Shaping a nanobody against the MutT pyrophosphatase

The target is the NUDIX-family 8-oxo-dGTP pyrophosphatase MutT from Flavobacteriaceae, or possibly one domain of it: MKTLHIASVAIINPNKELLLVCKKNSEFYQLTGGKMQNGENDIETIIREAKEEIGLEIQPHQLTFLGSHQTKAVNEHNTMVHGYVYWLHLPYFFEPVIANEIDKFVWMNKNNYQEYSWAHLAKELVQPKWLSL

The starting binder is a nanobody: QVQLVESGGGLVQAGGSLRLSCTASGRISDNNGVAWFRQAPGKEREFLATVFWSTGTAYYMDSVKGRFTISRDKGKNTVYLQMDSLKPEDTAVYYCTAYHVLRPIPEYWGQGTQVTVSS

The two are predicted to dock like this:
């Protein structure tokens, strides 16, 4: 059993829709984020990953801690995920500039969210809190 | 730094229509959105809609979908807000602003135009 430590961001637009992304060759939609690198803390990881995956430039003060969670990885065998998740509530709309290994995205709303397969961290930690917004 | 001037406000009866204009004095960047906000007395400024300058793609708050239409005309360096089926609750000062679509820190530079909807 190996454990991945990741930092992720739950990005909320003005309509309270949640951004999820999907990697090439995956069916699971997940939060923007990734593994902490080179002594990064979780906020530094989120800032780097958001720029790489969707082109979004985030300032540290915009992030509010959502929570941490342990769950099984959807894309890797015999792997646990320790996720540290932050909220980002945007006062405007943006359109992600998909890059890196991401090939699609969805803005989730209360009418469409059940049509998609959610990665465990997003479903178990974030979805219930997002539905309460 | 782009300067934006709002115009087209006025007094209108409930159920009526009004078209606001937002004209830039300088170049609007292709990585900008141009957004409309409003502020009623004693209330916080409220985001309404945005249009992306490069693509013309528009996004709306659910509260105004179907009644308001945002558009841009690159040739006139102008963004429009067509407001239909106006209600007294739409009474406010309306502002436009340009912002970078990939940076979440908005800046608001419009002077504002008053819209008053009578019952």
């Amino acid at each position: 059993m190996k454990t991945l430590h990741i930092a992720s961001v739950a990005i909320i637009n003005p309509n309270k829709e949640l951004l999820l992304v999907c990697k090439k060759n995956s069916e699971f939609y997940q939060l923007t984020g990734g593994k902490m690198q080179n002594g990064e803390n979780d906020i530094e990881t989120i800032i780097r990953e958001a720029k790489e995956e969707i082109g979004l430039e985030i300032q540290p003060h915009q992030l509010t801690f959502l929570g941490s969670h342990q769950t099984k990885a959807v894309n890797e065998h015999n792997t646990m995920v320790h996720g540290y998740v932050y909220w980002l509530h945007l006062p405007y709309f943006f359109e992600p500039v998909i890059a890196n290994e991401i090939d699609k995205f969805v803005w989730m709303n209360k009418n469409n969210y059940q049509e998609y397969s959610w990665a465990h961290l997003a479903k178990e930690l974030v979805q219930p809190k997002w539905l309460s917004l | 730094q782009v300067q934006l001037v709002e115009s087209g406000g006025g007094l209108v009866q409930a159920g009526g229509s009004l078209r606001l204009s937002c004209t830039a004095s300088g170049r609007i960047s292709d990585n900008n959105g141009v957004a409309w906000f409003r502020q009623a007395p004693g209330k916080e400024r409220e985001f309404l809609a945005t249009v992306f300058w490069s693509t013309g793609t528009a996004y709306y708050m659910d509260s105004v979908k179907g009644r308001f239409t945002i558009s841009r005309d690159k040739g006139k360096n102008t963004v429009y807000l067509q407001m239909d089926s106006l209600k007294p609750e739409d009474t406010a000062v309306y502002y436009c602003t340009a912002y970078h679509v990939l940076r979440p820190i908005p800046e608001y530079w419009g002077q504002g135009t008053q819209v008053t909807v009578s019952s």

Residues are numbered sequentially along each chain, with no antibody numbering scheme. Every structure and binding outcome here comes from computation, not experiment.

The site lies mostly on target loops. A largely hydrophobic stretch from Leu90 to Phe94 ends in acidic Glu95, and it is flanked by Pro14 and Asn15 and by Gly55 to Glu57. The binder's framework meets Pro14, Asn15 and Phe93, its CDR2 loop covers Phe93 to Glu95, and its CDR3 loop reaches Gly55, Glu57, Leu90, Tyr92 and Phe93. Each variant is compared with the baseline, the best design so far, which is initially the starting nanobody.

Would Y99K+P104I, both in CDR3, make the binder better? Probably not; predicted binding is far worse. In the baseline, the binder's Tyr99 rests against the target's Tyr92 and hydrogen-bonds to the Phe93 backbone, while Pro104 lies on the target's Leu90. The variant cannot be placed reliably on the target. A charged lysine may suit this aromatic patch poorly, but either substitution could be responsible.

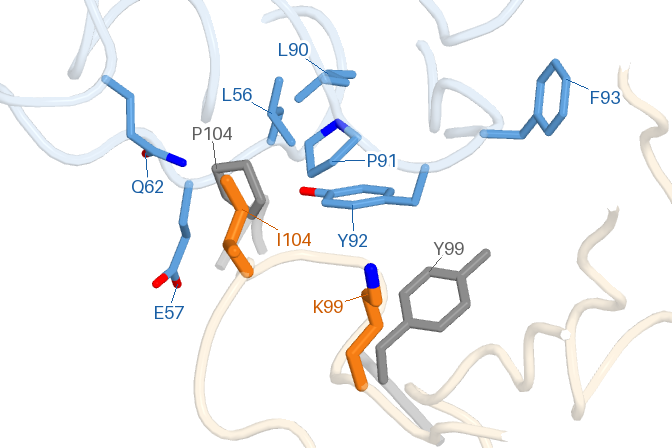
Y99K+P104I near the target's Leu90, Tyr92 and Phe93, with old side chains gray, new ones orange and target residues blue. Each close-up shows one of several predicted models, with close polar atoms joined by dashes; the text goes by what most predictions agree on, which may be fewer bonds.

Is binding impaired by L102R+R103V in CDR3? Yes, it is predicted to be. The binder's Leu102 touches the target's Gly55 and pairs backbone to backbone with Glu57. Its neighbor Arg103 forms a salt bridge with Glu57 and a backbone hydrogen bond to Tyr92. Valine cannot supply that charge pairing, which may explain the loss, although the variant's position is too uncertain to tell.

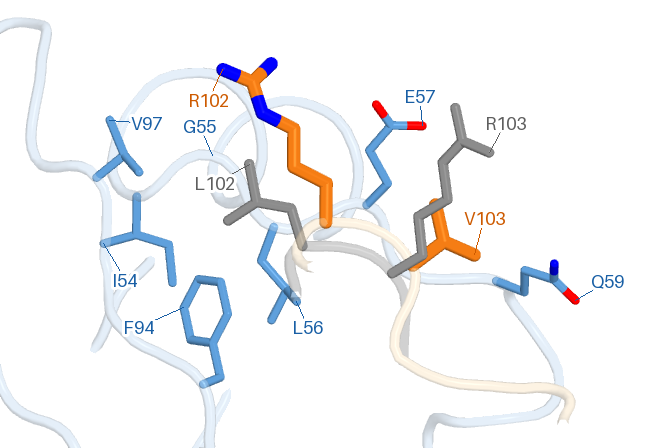
L102R+R103V beside the target's Gly55, Leu56 and Glu57.

Does Y99G alone make the nanobody bind more tightly or more loosely? Far more loosely, by prediction. Glycine removes the ring that lay against the target's Tyr92 and makes CDR3 more flexible. No dependable binding arrangement emerges, suggesting that position 99 helps anchor the loop.

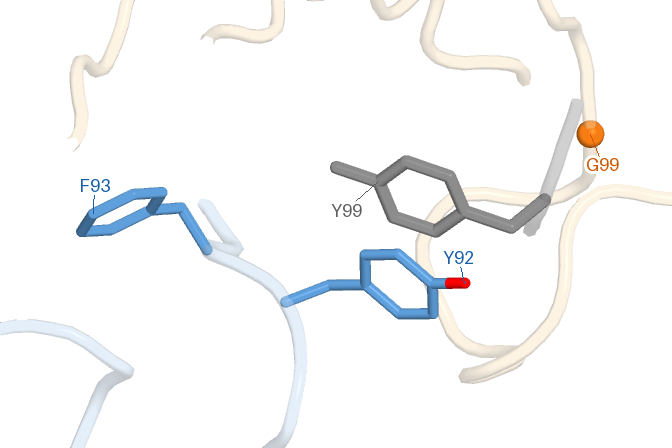
Y99G next to the target's Tyr92 and Phe93.

True or false: F52L+R103N would favor binding. False; it is expected to disfavor binding. Phe52 in CDR2 covers the target's Phe94 and Glu95, and leucine offers less surface. Neutral asparagine cannot keep Arg103's salt bridge to the target's Glu57. Either loss could matter, and the modelled complex is too uncertain to separate them.

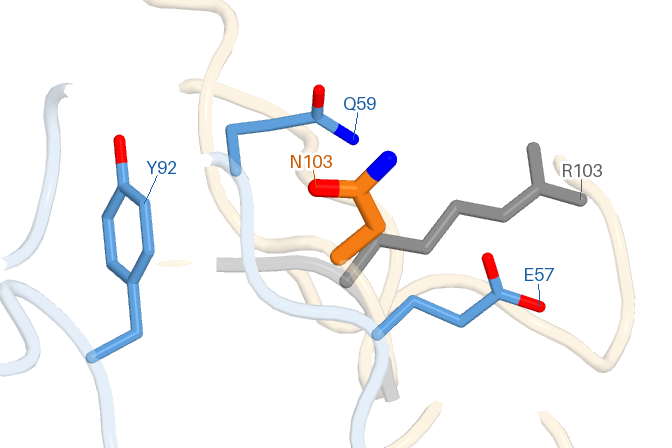
R103N with the target's Glu57, Gln59 and Tyr92.

Would T57R+L102R improve the binder? Probably, yes: predicted binding is better, and this variant becomes the baseline. Thr57 in CDR2 only grazes the target's Glu95, whereas the longer, positive Arg57 forms a salt bridge with it. The binder's Tyr59 also settles against Glu95. Arg102 keeps the old contact with Gly55 and the backbone pairing, and adds packing against the target's Glu57 and Val97. Both arginines plausibly suit these acidic surroundings. Since L102R is accommodated here, R103V looks the likelier cause of the earlier loss.

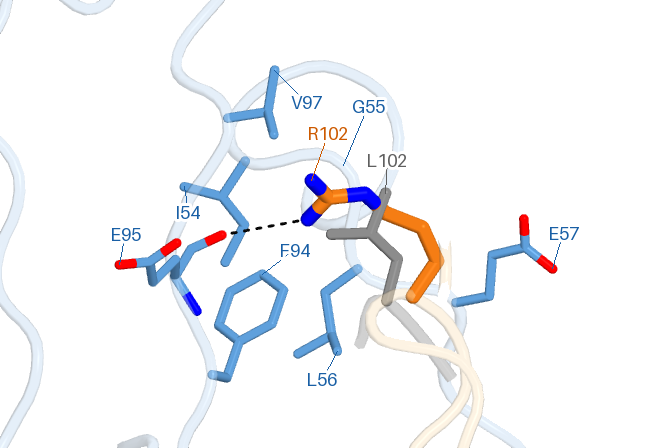
L102R among the target's Gly55, Glu57 and Val97.

Does F52I+Y99G impair binding? Yes, severely, according to the prediction. The binder gives up the rings that meet the target's Glu95 and Tyr92, and it finds no convincing placement. Y99G was very damaging by itself, so this says little about isoleucine at 52.

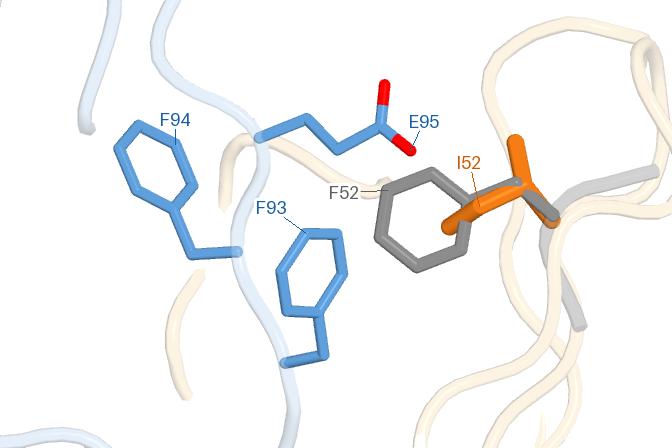
F52I facing the target's Phe93, Phe94 and Glu95.

Is binding tighter or looser with Y99H+V101I in CDR3? Tighter, as modelled, so both substitutions are carried forward. His99 still lies against the target's Tyr92 but lacks tyrosine's hydrogen bond to the Phe93 backbone. Ile101, like the valine before it, only brushes the target's Phe94. These contacts do not explain the gain. They do suggest that a ring at 99 matters more than that hydrogen bond.

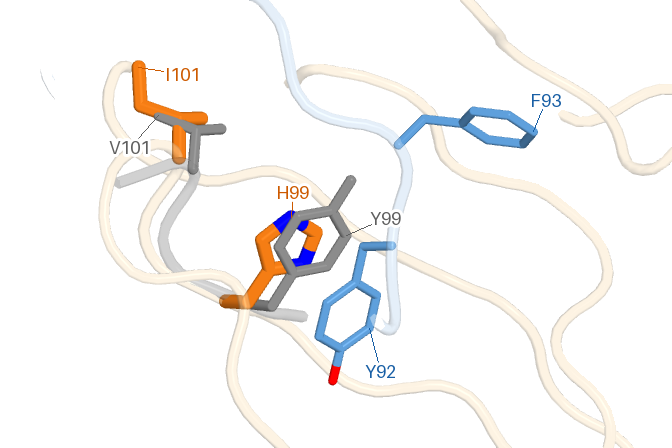
Y99H+V101I near the target's Tyr92 and Phe93.

True or false: R57K+I105R would strengthen binding. False; predicted binding is far weaker. The binder's Lys57 preserves the salt bridge to Glu95, and Arg105 in CDR3, like isoleucine, only skims the target's Pro91 and Tyr92. The surroundings shift, however. The binder's Tyr59 stops packing against Glu95, Arg102 stops packing against Glu57, and Pro104 moves from Tyr92 to Leu90 and Pro91. Either substitution might cause this rearrangement, and keeping the salt bridge is evidently not enough.

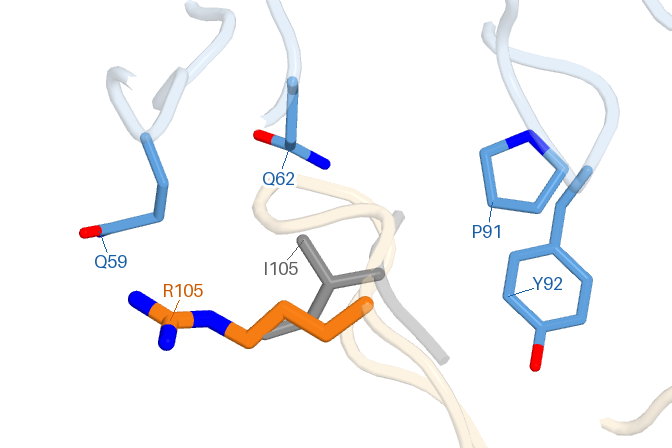
I105R near the target's Gln62, Pro91 and Tyr92.

Would P104L make the binder better? Probably, yes; it is computed to bind better and joins the baseline. At this stage the binder's Pro104 touches the target's Leu56 and Tyr92. Leucine keeps both and also reaches Leu90, Pro91 and Phe94. A longer nonpolar side chain seems to fill this hydrophobic hollow more completely.

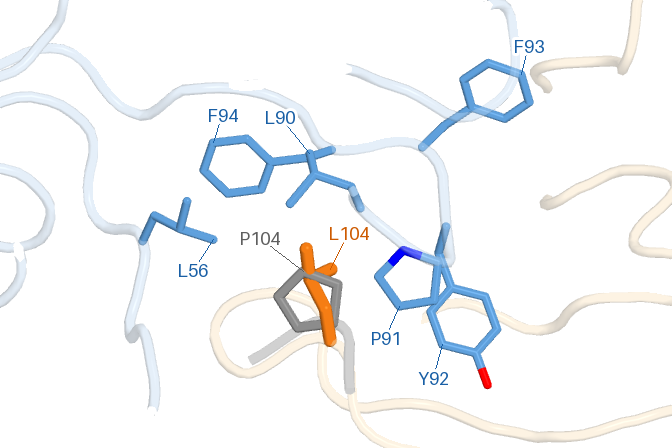
P104L among the target's Leu56, Leu90, Pro91, Tyr92 and Phe94.

Is binding harmed by F52G? Yes, the predicted loss is large. The binder's Phe52 leans on the target's Glu95, while glycine makes no lasting contact. Nearby Thr50 gains packing against the target's Phe93, but this does not compensate. The bulk of the ring probably helps seat CDR2.

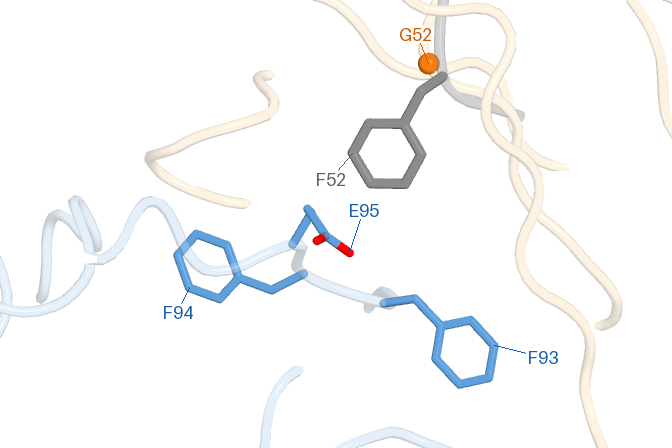
F52G opposite the target's Phe93, Phe94 and Glu95.

Does F52G+Y59N bind more tightly or more loosely than the baseline? Much more loosely, in the model. Gly52 again loses touch with the target, and Thr50 again meets Phe93. The binder's Tyr59 lies across Phe93 and Glu95 and hydrogen-bonds to the latter, whereas the shorter Asn59 reaches only Phe93. Because F52G alone is so costly, the asparagine's share is unclear.

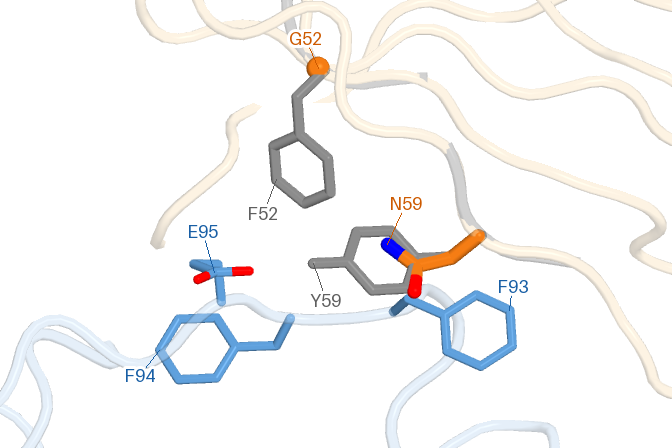
F52G+Y59N with the target's Phe93, Phe94 and Glu95.

True or false: T50D+L104M would favor binding. True, by prediction, and the pair enters the baseline. Thr50 in CDR2 has only marginal contact with the target's Tyr92 and Phe93. Asp50 presses against Phe93 and hydrogen-bonds to its backbone, a natural role for a carboxylate facing a backbone NH. The binder's Phe52 also regains contact with Phe94. Met104 keeps the target's Pro91, Tyr92 and Phe94 but lets go of Leu56 and Leu90. The new hydrogen bond is a plausible source of the gain, though this variant alone cannot establish that.

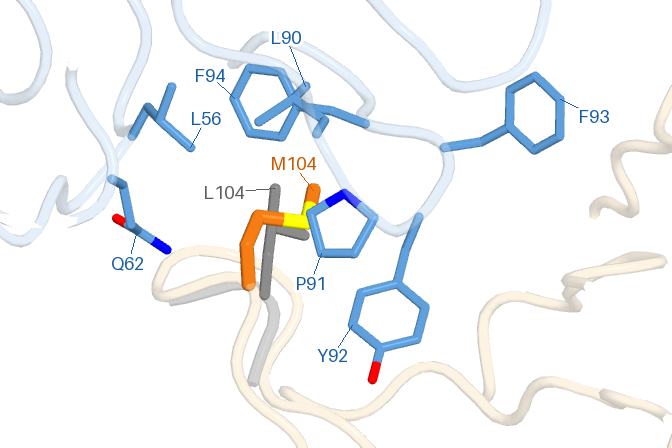
L104M near the target's Leu56, Leu90, Pro91, Tyr92 and Phe94.

Would D50P+R102K improve the binder? Probably not; modelled binding is far worse. The binder's Pro50 still touches Phe93, but its side chain cannot form the hydrogen bond. Lys102 retains packing and backbone pairing with the target's Glu57, yet lacks the salt bridge that Arg102 makes in the current baseline. The binder's Ala35 also loses contact with Tyr92. Both polar losses may contribute, and proline may distort the local backbone.

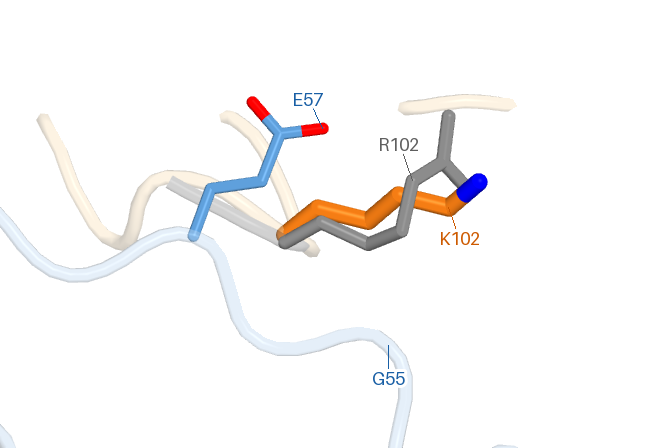
R102K beside the target's Gly55 and Glu57.

Is binding impaired by Y59R? Yes, it is expected to weaken. One might imagine the binder's Arg59 pairing with the target's Glu95. Instead it touches Phe93 and hydrogen-bonds to that backbone, giving up both of tyrosine's interactions with Glu95. The binder's Pro106 gains contact with Tyr92, while Phe52 loses Phe94. Tyrosine's ring and hydroxyl appear to fit better than another positive charge.

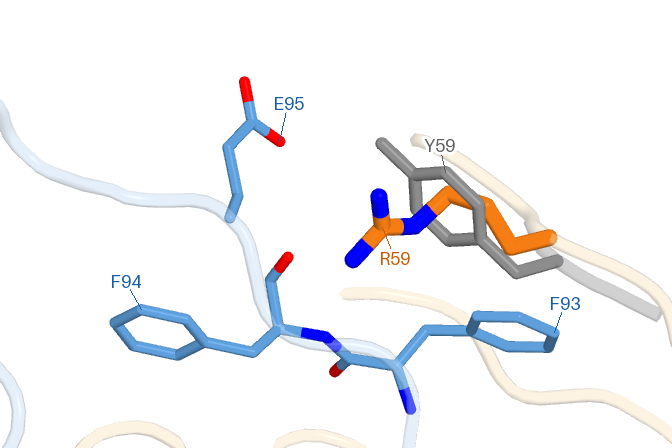
Y59R alongside the target's Phe93, Phe94 and Glu95.

Does M104L tighten or loosen binding? Neither; the variant is predicted to bind about as well, so Met104 stays. Leucine recovers the target's Leu56 and Leu90 while keeping Pro91, Tyr92 and Phe94, so extra contacts need not bring a benefit. With the two side chains comparable, the earlier gain from T50D+L104M most likely comes from Asp50.

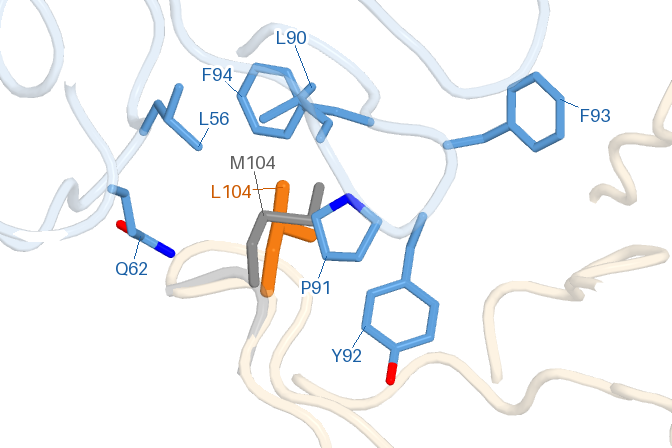
M104L among the target's Leu56, Leu90, Pro91, Tyr92 and Phe94.

The best design overall carries T50D+T57R+Y99H+V101I+L102R+P104M. It is predicted to bind far better than the starting nanobody, with a confidently modelled interface.

Its sequence is: QVQLVESGGGLVQAGGSLRLSCTASGRISDNNGVAWFRQAPGKEREFLADVFWSTGRAYYMDSVKGRFTISRDKGKNTVYLQMDSLKPEDTAVYYCTAHHIRRMIPEYWGQGTQVTVSS

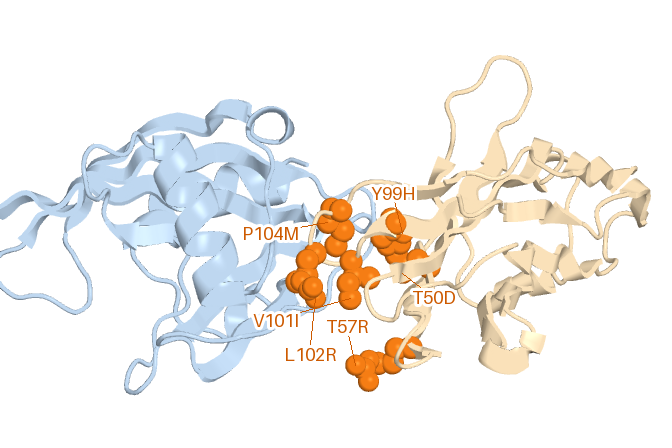
The whole final complex, with the target pale blue, the binder pale orange and side chains that differ from the start as orange spheres.

The predictions favor a binder that covers the target's Pro91 to Phe94 with rings and nonpolar side chains. That means phenylalanine at binder position 52, a ring such as histidine at 99, and leucine or methionine at 104. The binder's Ala35, Phe37 and Phe47 add packing around Tyr92. Its Phe47 and Met61 meet the target's Pro14, and its Tyr60 and Asp62 hydrogen-bond to Asn15, though none of these supporting positions is varied here.

Around that core, the predictions favor well-placed polar partners: Asp50 for the target's Phe93 backbone, Arg57 and Tyr59 for its Glu95, and Arg102 and Arg103 for its Glu57. They argue against glycine at binder position 52 or 99 and arginine at 59. On evidence from paired substitutions only, they also discourage replacing Arg103, putting proline at 50, lysine at 99 or arginine at 105, and treating lysine as a stand-in for arginine at 57 or 102.